User: The target is Replication factor A protein 3 from Asteraceae: MDTQNPAVLVNGDLLRNYVGTRVRTVIQVVRPDAGGLTGRSTDEKQIVVKGTLPSPLTTFVEVIGVADTAQSIRAEIVTNFGDAFDTNNFNQLCQLANGDYRHLFI
The starting binder is an antibody Fv: VH: EVQLVQSGAEVKKPGSSVKVSCKASGGTLSNHFVSWVRQAPGQGLEWMGGIIASFGLINYAQKFQGRVTITADESTSTAYMELSSLRSEDTAVYYCARDSGKTTALEIWGQGTLVTVSS VL: NFMLTQPHSVSESPGKTVTISCTRSSGRLESPLLYWYQQRPGSAPTTVIYRGDKRPSGVPDRFSGSIDSSSNSASLTISGLKTEDEADYYCQSFDIIVFAIVFGGGTKLTVL

In silico complex, binder last:
Amino acid sequence: MDTQNPAVLVNGDLLRNYVGTRVRTVIQVVRPDAGGLTGRSTDEKQIVVKGTLPSPLTTFVEVIGVADTAQSIRAEIVTNFGDAFDTNNFNQLCQLANGDYRHLFI
Amino acid sequence: EVQLVQSGAEVKKPGSSVKVSCKASGGTLSNHFVSWVRQAPGQGLEWMGGIIASFGLINYAQKFQGRVTITADESTSTAYMELSSLRSEDTAVYYCARDSGKTTALEIWGQGTLVTVSS
Amino acid sequence: NFMLTQPHSVSESPGKTVTISCTRSSGRLESPLLYWYQQRPGSAPTTVIYRGDKRPSGVPDRFSGSIDSSSNSASLTISGLKTEDEADYYCQSFDIIVFAIVFGGGTKLTVL
Repeated sequence: MDTQNPAVLVNGDLLRNYVGTRVRTVIQVVRPDAGGLTGRSTDEKQIVVKGTLPSPLTTFVEVIGVADTAQSIRAEIVTNFGDAFDTNNFNQLCQLANGDYRHLFI
Repeated sequence: EVQLVQSGAEVKKPGSSVKVSCKASGGTLSNHFVSWVRQAPGQGLEWMGGIIASFGLINYAQKFQGRVTITADESTSTAYMELSSLRSEDTAVYYCARDSGKTTALEIWGQGTLVTVSS
Repeated sequence: NFMLTQPHSVSESPGKTVTISCTRSSGRLESPLLYWYQQRPGSAPTTVIYRGDKRPSGVPDRFSGSIDSSSNSASLTISGLKTEDEADYYCQSFDIIVFAIVFGGGTKLTVL
């Protein structure tokens, strides 16, 4: 685990811009499966997360990992975030982090 | 060099409200995360909330949700924090603080405003 | 939502070394999001470590920061203690997912 390399804050729409890069996002779990989970990003895209999951899972999880594709993440850490999460606020924060306010996130 | 200058100390009765101002000089509050942090006597620092005025983002700590209102006037480079329904435990020094423009750290702090709530 | 836990107080003699810990309760503690503040009585806090291990201009090199990922904790180390180092010290991190600031409870350093 590299604590020195910041993960870029993304939602589903932004993930395609960061293939090969460490990202941080929030995923609503749809179903766990062998090797990870399938979920929904805060902006309603289907995302596959590969890696070790906490047990039991909550409805929302934070995922830190490397974006494999525009729709998948190879997770380094998955952390339970409970059963309620403000997805609209998070999408707004993703806009901040990837625009003129980037300095506030790095 | 940016400085944050806060309004003066206030004495308030329980049940009232207080509004503390924080004016930037030598710089701006736009495009920055301006936070309000309080410190009760003998206690630690407590984040109350913050604002990015140019983007329209306002976030409050859950403990203060419903009692705190944070606003900004970009034309005067002034942020405001209003705390309502005051109680004696709200007696504290209230700080505004801003990021430096390079990191999320609160690197620029106002001098603090003592608010005393007594009957 | 996470907490940062610090010891309530530490003390050490002038010229010696002290270490103040800061442990994150859940999720990963990350260097770029970790800061240390010094607060002398009657004053606003000032930054002594930013981004986990970096010193602002004007902060003596006897102040250092580190992160131990195995214990999910950060440390502020002050060597060659001076009486002027007597202060309260706060770690602070940023909960980037909800855009909120989290302070540790603070540590009172006494230099005897």
Where do they meet?

Model: VH sits against target helix residues, including L93, L96, Y101 and L104. VL reaches strand residues such as R24, V26 and F81, the helical F90 and F105, and both ends of the target chain. All structures and binding effects described here are computed, and none is measured.

Binder residues carry a VH or VL label, and unlabelled residues are the target's. Numbering runs sequentially along each chain rather than by an antibody scheme. Each step is compared with the template, the best design so far.

User: VL S31 in CDR-L1 touches Q4 and shares a backbone hydrogen bond with T3. What does VL S31->G do?

Model: Predicted binding is about the same, so the template keeps serine. Glycine makes no lasting contact with the target, which suggests that the serine's contacts add little in the starting design.

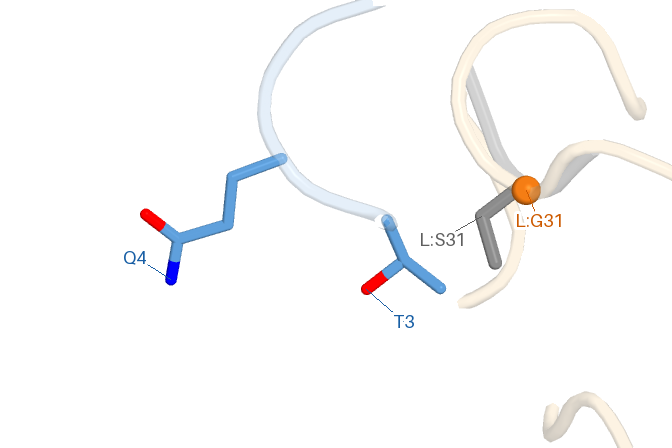
VL S31->G is shown beside T3 and Q4, with the old side chain gray, the new one orange and target residues blue. These views use one predicted model apiece and draw its polar contacts as dashes; the description keeps to bonds found in a majority of the models.

User: VH T104 in CDR-H3 rests against the target's L104. How does VH T104->S fare?

Model: The calculation has no real preference, and threonine stays. Serine still meets L104, so the extra methyl group seems dispensable. Elsewhere, VH D99 gains a hydrogen bond to H103 and VL R28 loses touch with M1.

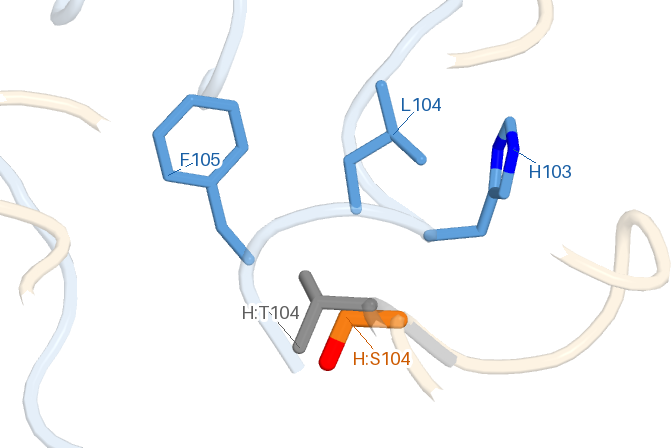
VH T104->S is shown with target H103, L104 and F105.

User: What about VL P32->Y? That CDR-L1 proline lies against P6.

Model: It brings a large predicted gain and becomes the template. Tyrosine keeps the P6 contact, reaches I106 and hydrogen-bonds to R24. Nearby, VL E30 now touches T3, and VL S31 adds a hydrogen bond to the T3 backbone. The long aromatic side chain probably helps by bridging the target's two ends while offering a hydroxyl for polar contact.

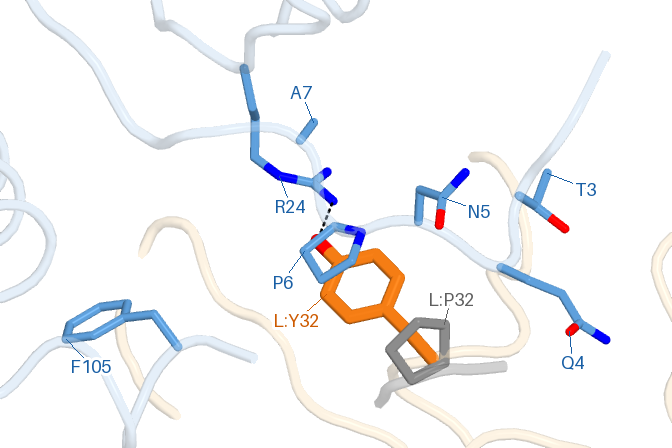
VL P32->Y appears among target residues including T3, P6 and R24.

User: VH N31 in CDR-H1 touches Y101 and hydrogen-bonds to it. What happens with VH N31->F?

Model: This variant is predicted to bind worse and is set aside. Phenylalanine contacts D100 and Y101, and its backbone hydrogen-bonds to H103, but the bond to Y101 is gone. A large, wholly nonpolar ring may be a poor match for this fairly polar patch.

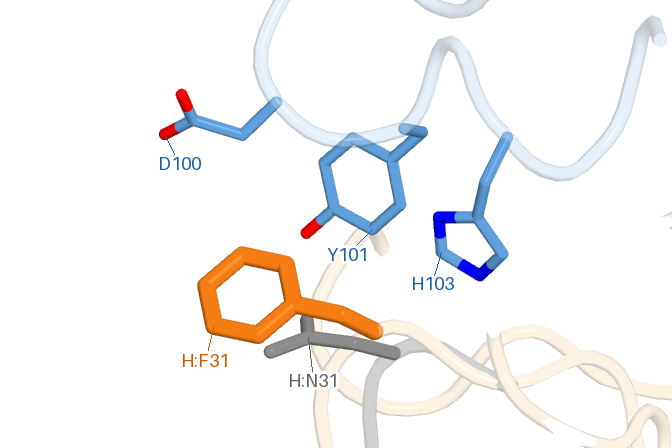
VH N31->F is drawn with target D100, Y101 and H103.

User: VL E30 in CDR-L1 touches T3 and forms salt bridges with R22 and R24. How does VL E30->P compare?

Model: The modelled interface deteriorates sharply, so glutamate stays. Proline only grazes T3, and VL I97 loses its contact with E62. Removing the negative charge that faces the arginines is the likely cause, although proline's rigid backbone could also distort the loop.

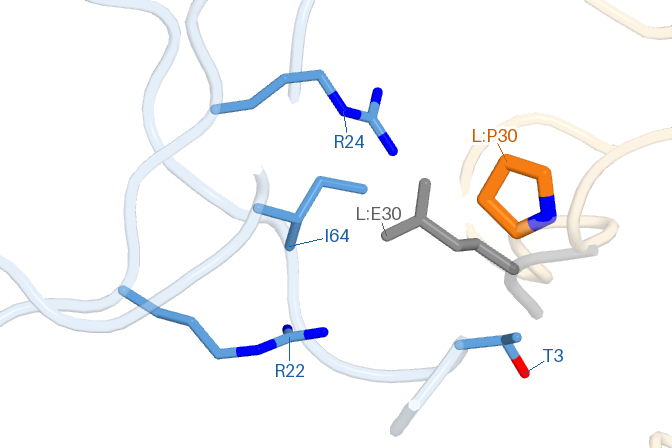
VL E30->P is shown near target T3, R22, R24 and I64.

User: VH G101 in CDR-H3 only just reaches H103. What comes of VH G101->E?

Model: The step is neutral in the calculation, and the template is unchanged. Glutamate lies against H103, and VL R51 gains contact with I106, including a hydrogen bond to its backbone. VH T104, however, comes away from L104, so the changes may cancel.

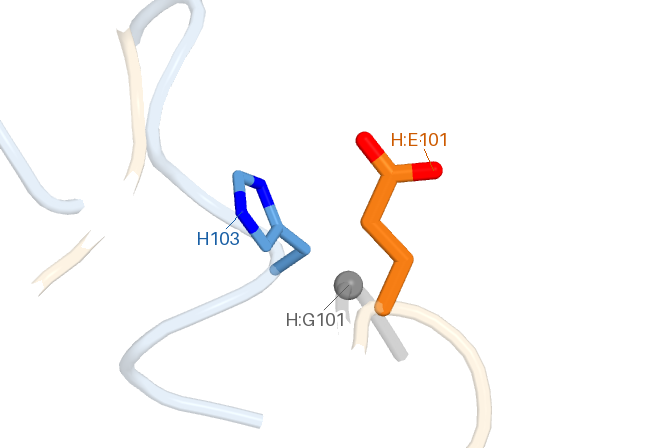
VH G101->E appears next to target H103.

User: In CDR-L3, VL I96 sits against R24 and F105. What is the result of VL I96->G?

Model: It is a large predicted loss, and isoleucine is retained. The variant cannot be placed reliably on the target, so there are no new contacts to describe. Glycine removes the hydrophobic side chain and makes the backbone more flexible, and either could be responsible.

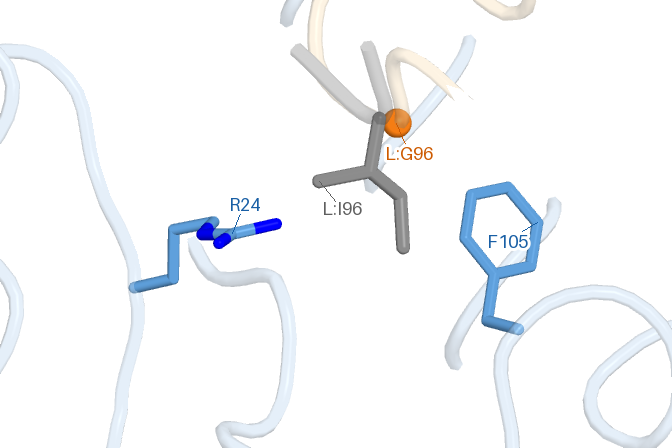
VL I96->G is shown with target R24 and F105.

User: VH F55 in CDR-H2 contacts Q92, L96 and Y101. And VH F55->V?

Model: The calculation strongly favors it, and valine enters the template. It keeps L96 and Y101 while giving up Q92. Farther away, VL S31 touches Q4 and rearranges its hydrogen bonding with T3, VL R51 bonds to the I106 backbone, and VL I97 leaves F85. A smaller hydrophobic group may let the whole Fv settle better, though the local contacts alone do not explain so large a gain.

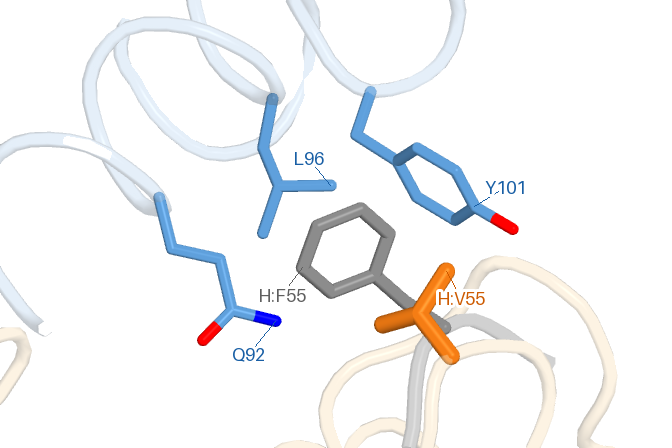
VH F55->V is drawn against target Q92, L96 and Y101.

User: Back at VH G101, with its faint contact to H103, what does VH G101->I do?

Model: It is expected to hurt badly, so glycine remains. Isoleucine scarcely reaches H103 either. Meanwhile VH D99 loses L104, VL R28 loses T3, and the backbone hydrogen bond between VL S31 and T3 disappears. Since glutamate is tolerated here on an earlier template, size alone is an unlikely cause. A nonpolar side chain branching close to the backbone may disturb CDR-H3 and the seating of the Fv.

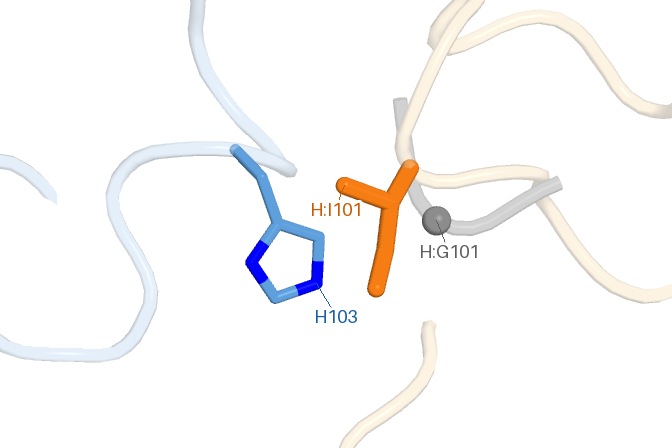
VH G101->I is shown beside target H103.

User: VL Y32 now touches Q4, P6 and I106, hydrogen-bonds to R24 and pairs with the T3 backbone. How does VL Y32->M do?

Model: Methionine is predicted to bind far worse, and the template keeps tyrosine. The new side chain contacts only Q4. VL R28 and VL E30 both lose T3, and the latter's salt bridge to R22 breaks, although VL I97 regains F85. A flexible hydrophobic chain apparently cannot replace the ring and hydroxyl that help hold CDR-L1 in place.

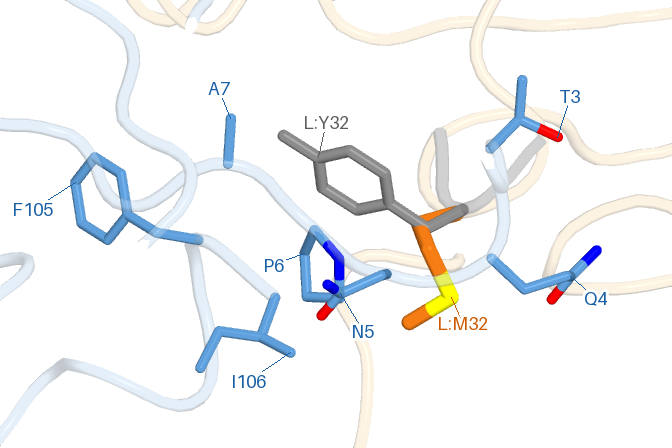
VL Y32->M appears with target residues including T3, Q4, P6 and I106.

User: VH N31 still touches and hydrogen-bonds to Y101, and its backbone now bonds to H103. What about VH N31->T?

Model: There is no clear predicted gain or loss, so asparagine stays. Threonine merely brushes Y101, while VL Y32 picks up a hydrogen bond to the A7 backbone. The asparagine's bond to Y101 thus looks dispensable, and its loss alone probably does not explain the phenylalanine result.

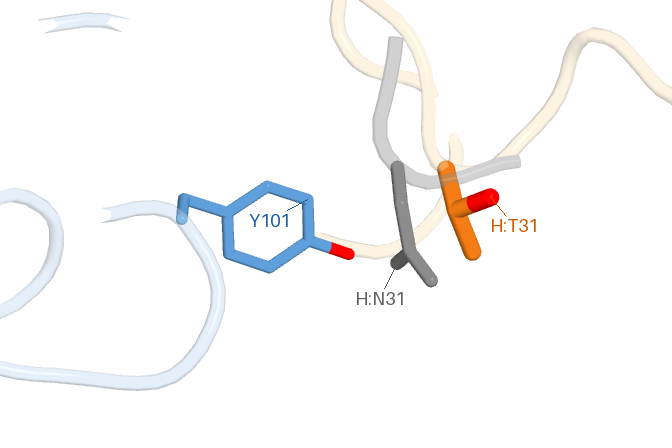
VH N31->T is drawn beside target Y101.

User: VL L33 in CDR-L1 makes only glancing contact with R24. What follows from VL L33->Y?

Model: The mutation is heavily disfavored by the calculation and is dropped. Tyrosine reaches Q4, P6 and I106, but the binder shifts on the target. The CDR-L1 backbone forms new hydrogen bonds with Q4 and N5, while VL R28 moves away from T3 and the like-charged R22 and loses its salt bridge to E76. The new ring probably competes for the surface that VL Y32 already covers.

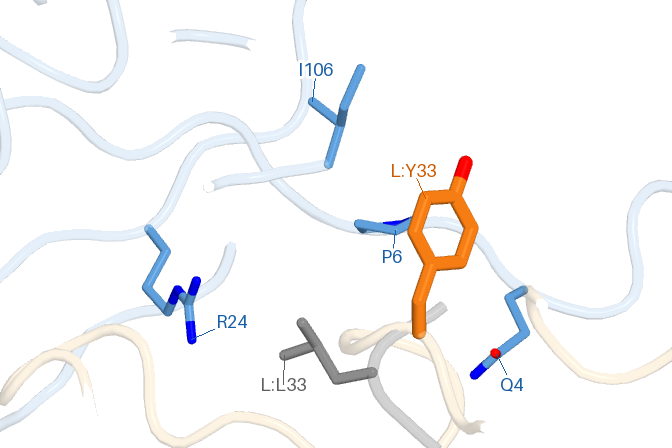
VL L33->Y is shown with target Q4, P6, R24 and I106.

User: VL D95 in CDR-L3 lies at the edge of contact with F81. How does VL D95->E turn out?

Model: The modelled interface improves, making this the new template. Glutamate rests against F81, though it also comes near the negative charge of E62. VL I97 regains F85, VL Y32 bonds to the A7 backbone, and VL S31 trades a hydrogen bond with Q4 for one with T3. The extra methylene's reach and these adjustments seem to outweigh any repulsion.

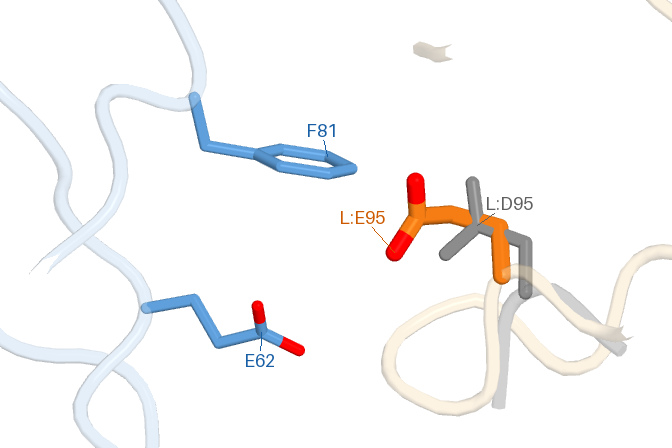
VL D95->E appears near target E62 and F81.

User: VL I96 now contacts L9, R24 and F105. What does VL I96->V change?

Model: Predicted binding holds level, and the template keeps isoleucine. Valine retains L9 and R24 but not F105, and VL S31 switches a hydrogen bond from T3 back to Q4. Taken with the glycine result, this suggests that a branched hydrophobic side chain matters here more than reaching F105.

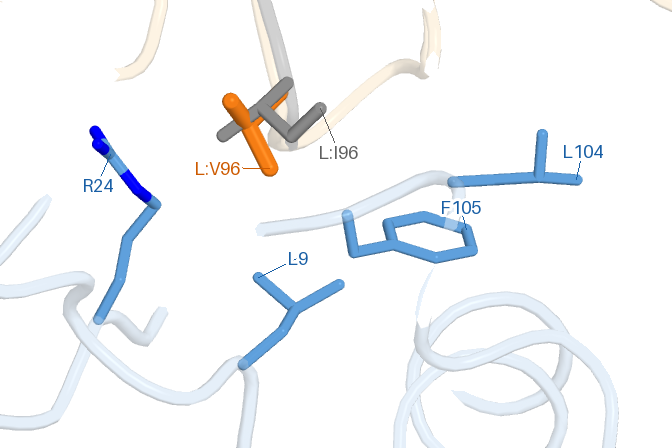
VL I96->V is drawn with target L9, R24, L104 and F105.

User: With VH N31 still touching and hydrogen-bonding to Y101, how does VH N31->Y compare?

Model: It is predicted to bind about as well and is not carried forward. Tyrosine contacts D100 and Y101 and bonds through its backbone to H103, just as phenylalanine does, so these contacts do not explain the different outcomes. The hydroxyl may suit the polar surroundings, but the templates also differ.

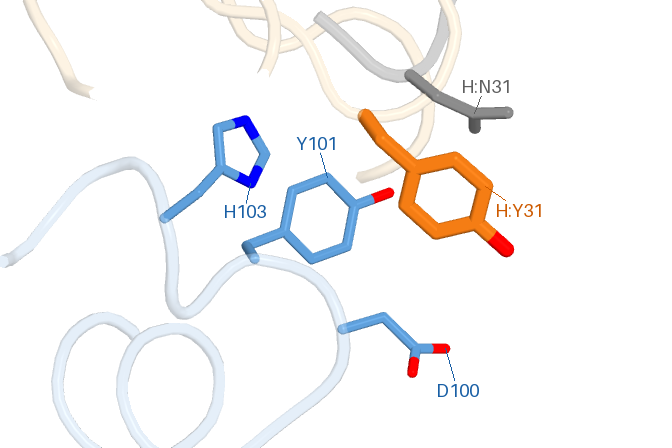
VH N31->Y is shown beside target D100, Y101 and H103.

User: VL I97 in CDR-L3 is surrounded by R24, V26, E62, F81, F85 and F90. What happens with VL I97->H?

Model: A large predicted loss follows, so isoleucine stays. Histidine keeps the phenylalanines but loses R24, V26 and E62. VL E95 also moves away from F81 and E62, and VH D99 loses its hydrogen bond to H103. A flat, polar ring probably fills this largely hydrophobic pocket less well than a branched aliphatic chain.

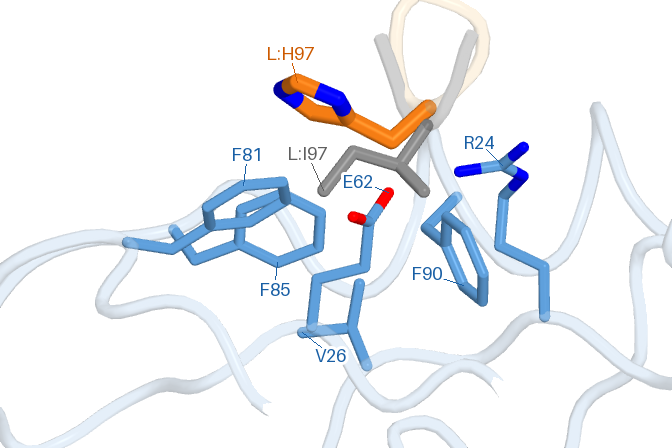
VL I97->H appears among target R24, V26, E62, F81, F85 and F90.

User: VL D53 in CDR-L2 hydrogen-bonds to Q4. What does VL D53->E do?

Model: It is expected to make little difference, and aspartate remains. Glutamate keeps the bond and lies more fully against Q4, but VL K54 loses its own hydrogen bond to that residue, which may be an even trade.

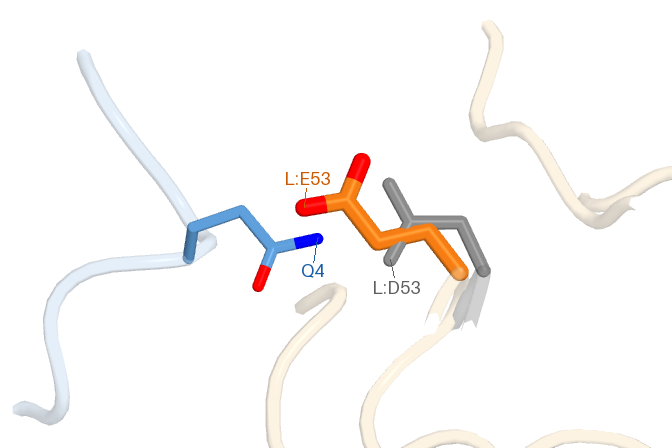
VL D53->E is drawn next to target Q4.

User: Which design comes out best overall?

Model: The template carrying VL P32->Y + VH F55->V + VL D95->E is predicted to bind far better than the start, and its interface is modelled with confidence.
Its sequence is: VH: EVQLVQSGAEVKKPGSSVKVSCKASGGTLSNHFVSWVRQAPGQGLEWMGGIIASVGLINYAQKFQGRVTITADESTSTAYMELSSLRSEDTAVYYCARDSGKTTALEIWGQGTLVTVSS VL: NFMLTQPHSVSESPGKTVTISCTRSSGRLESYLLYWYQQRPGSAPTTVIYRGDKRPSGVPDRFSGSIDSSSNSASLTISGLKTEDEADYYCQSFEIIVFAIVFGGGTKLTVL

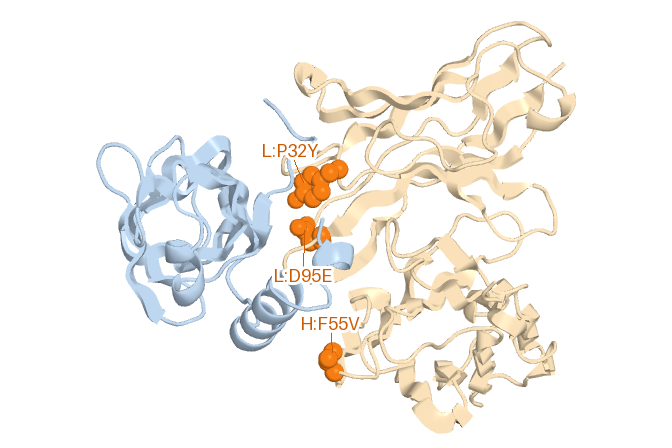
The whole final complex shows the target in pale blue and the binder in pale orange, with side chains that differ from the start as orange spheres.

User: So what does this target want from a binder?

Model: The predictions favor a hydrophobic CDR-L3, with isoleucine at VL 97 in the pocket around V26, F81, F85 and F90, and isoleucine or valine at VL 96 against L9 and R24. Beside them, glutamate at VL 95 reaches F81 and is preferred to aspartate. In CDR-L1, they favor an acidic VL 30 facing R22 and R24, and tyrosine at VL 32 spanning P6, I106 and R24.

On the helices, compact valine is favored over phenylalanine at VH 55. VH F33, VH I52 and VL F99 cover L104 in the model, though no step tests them. VH 31, VH 104, VL 31 and VL 53 tolerate some substitutions without predicted gain.

The calculation argues against proline at VL 30, proline or methionine at VL 32, a second tyrosine at VL 33, glycine at VL 96 and histidine at VL 97. It also disfavors adding nonpolar bulk near Y101 and H103, as with phenylalanine at VH 31 or isoleucine at VH 101.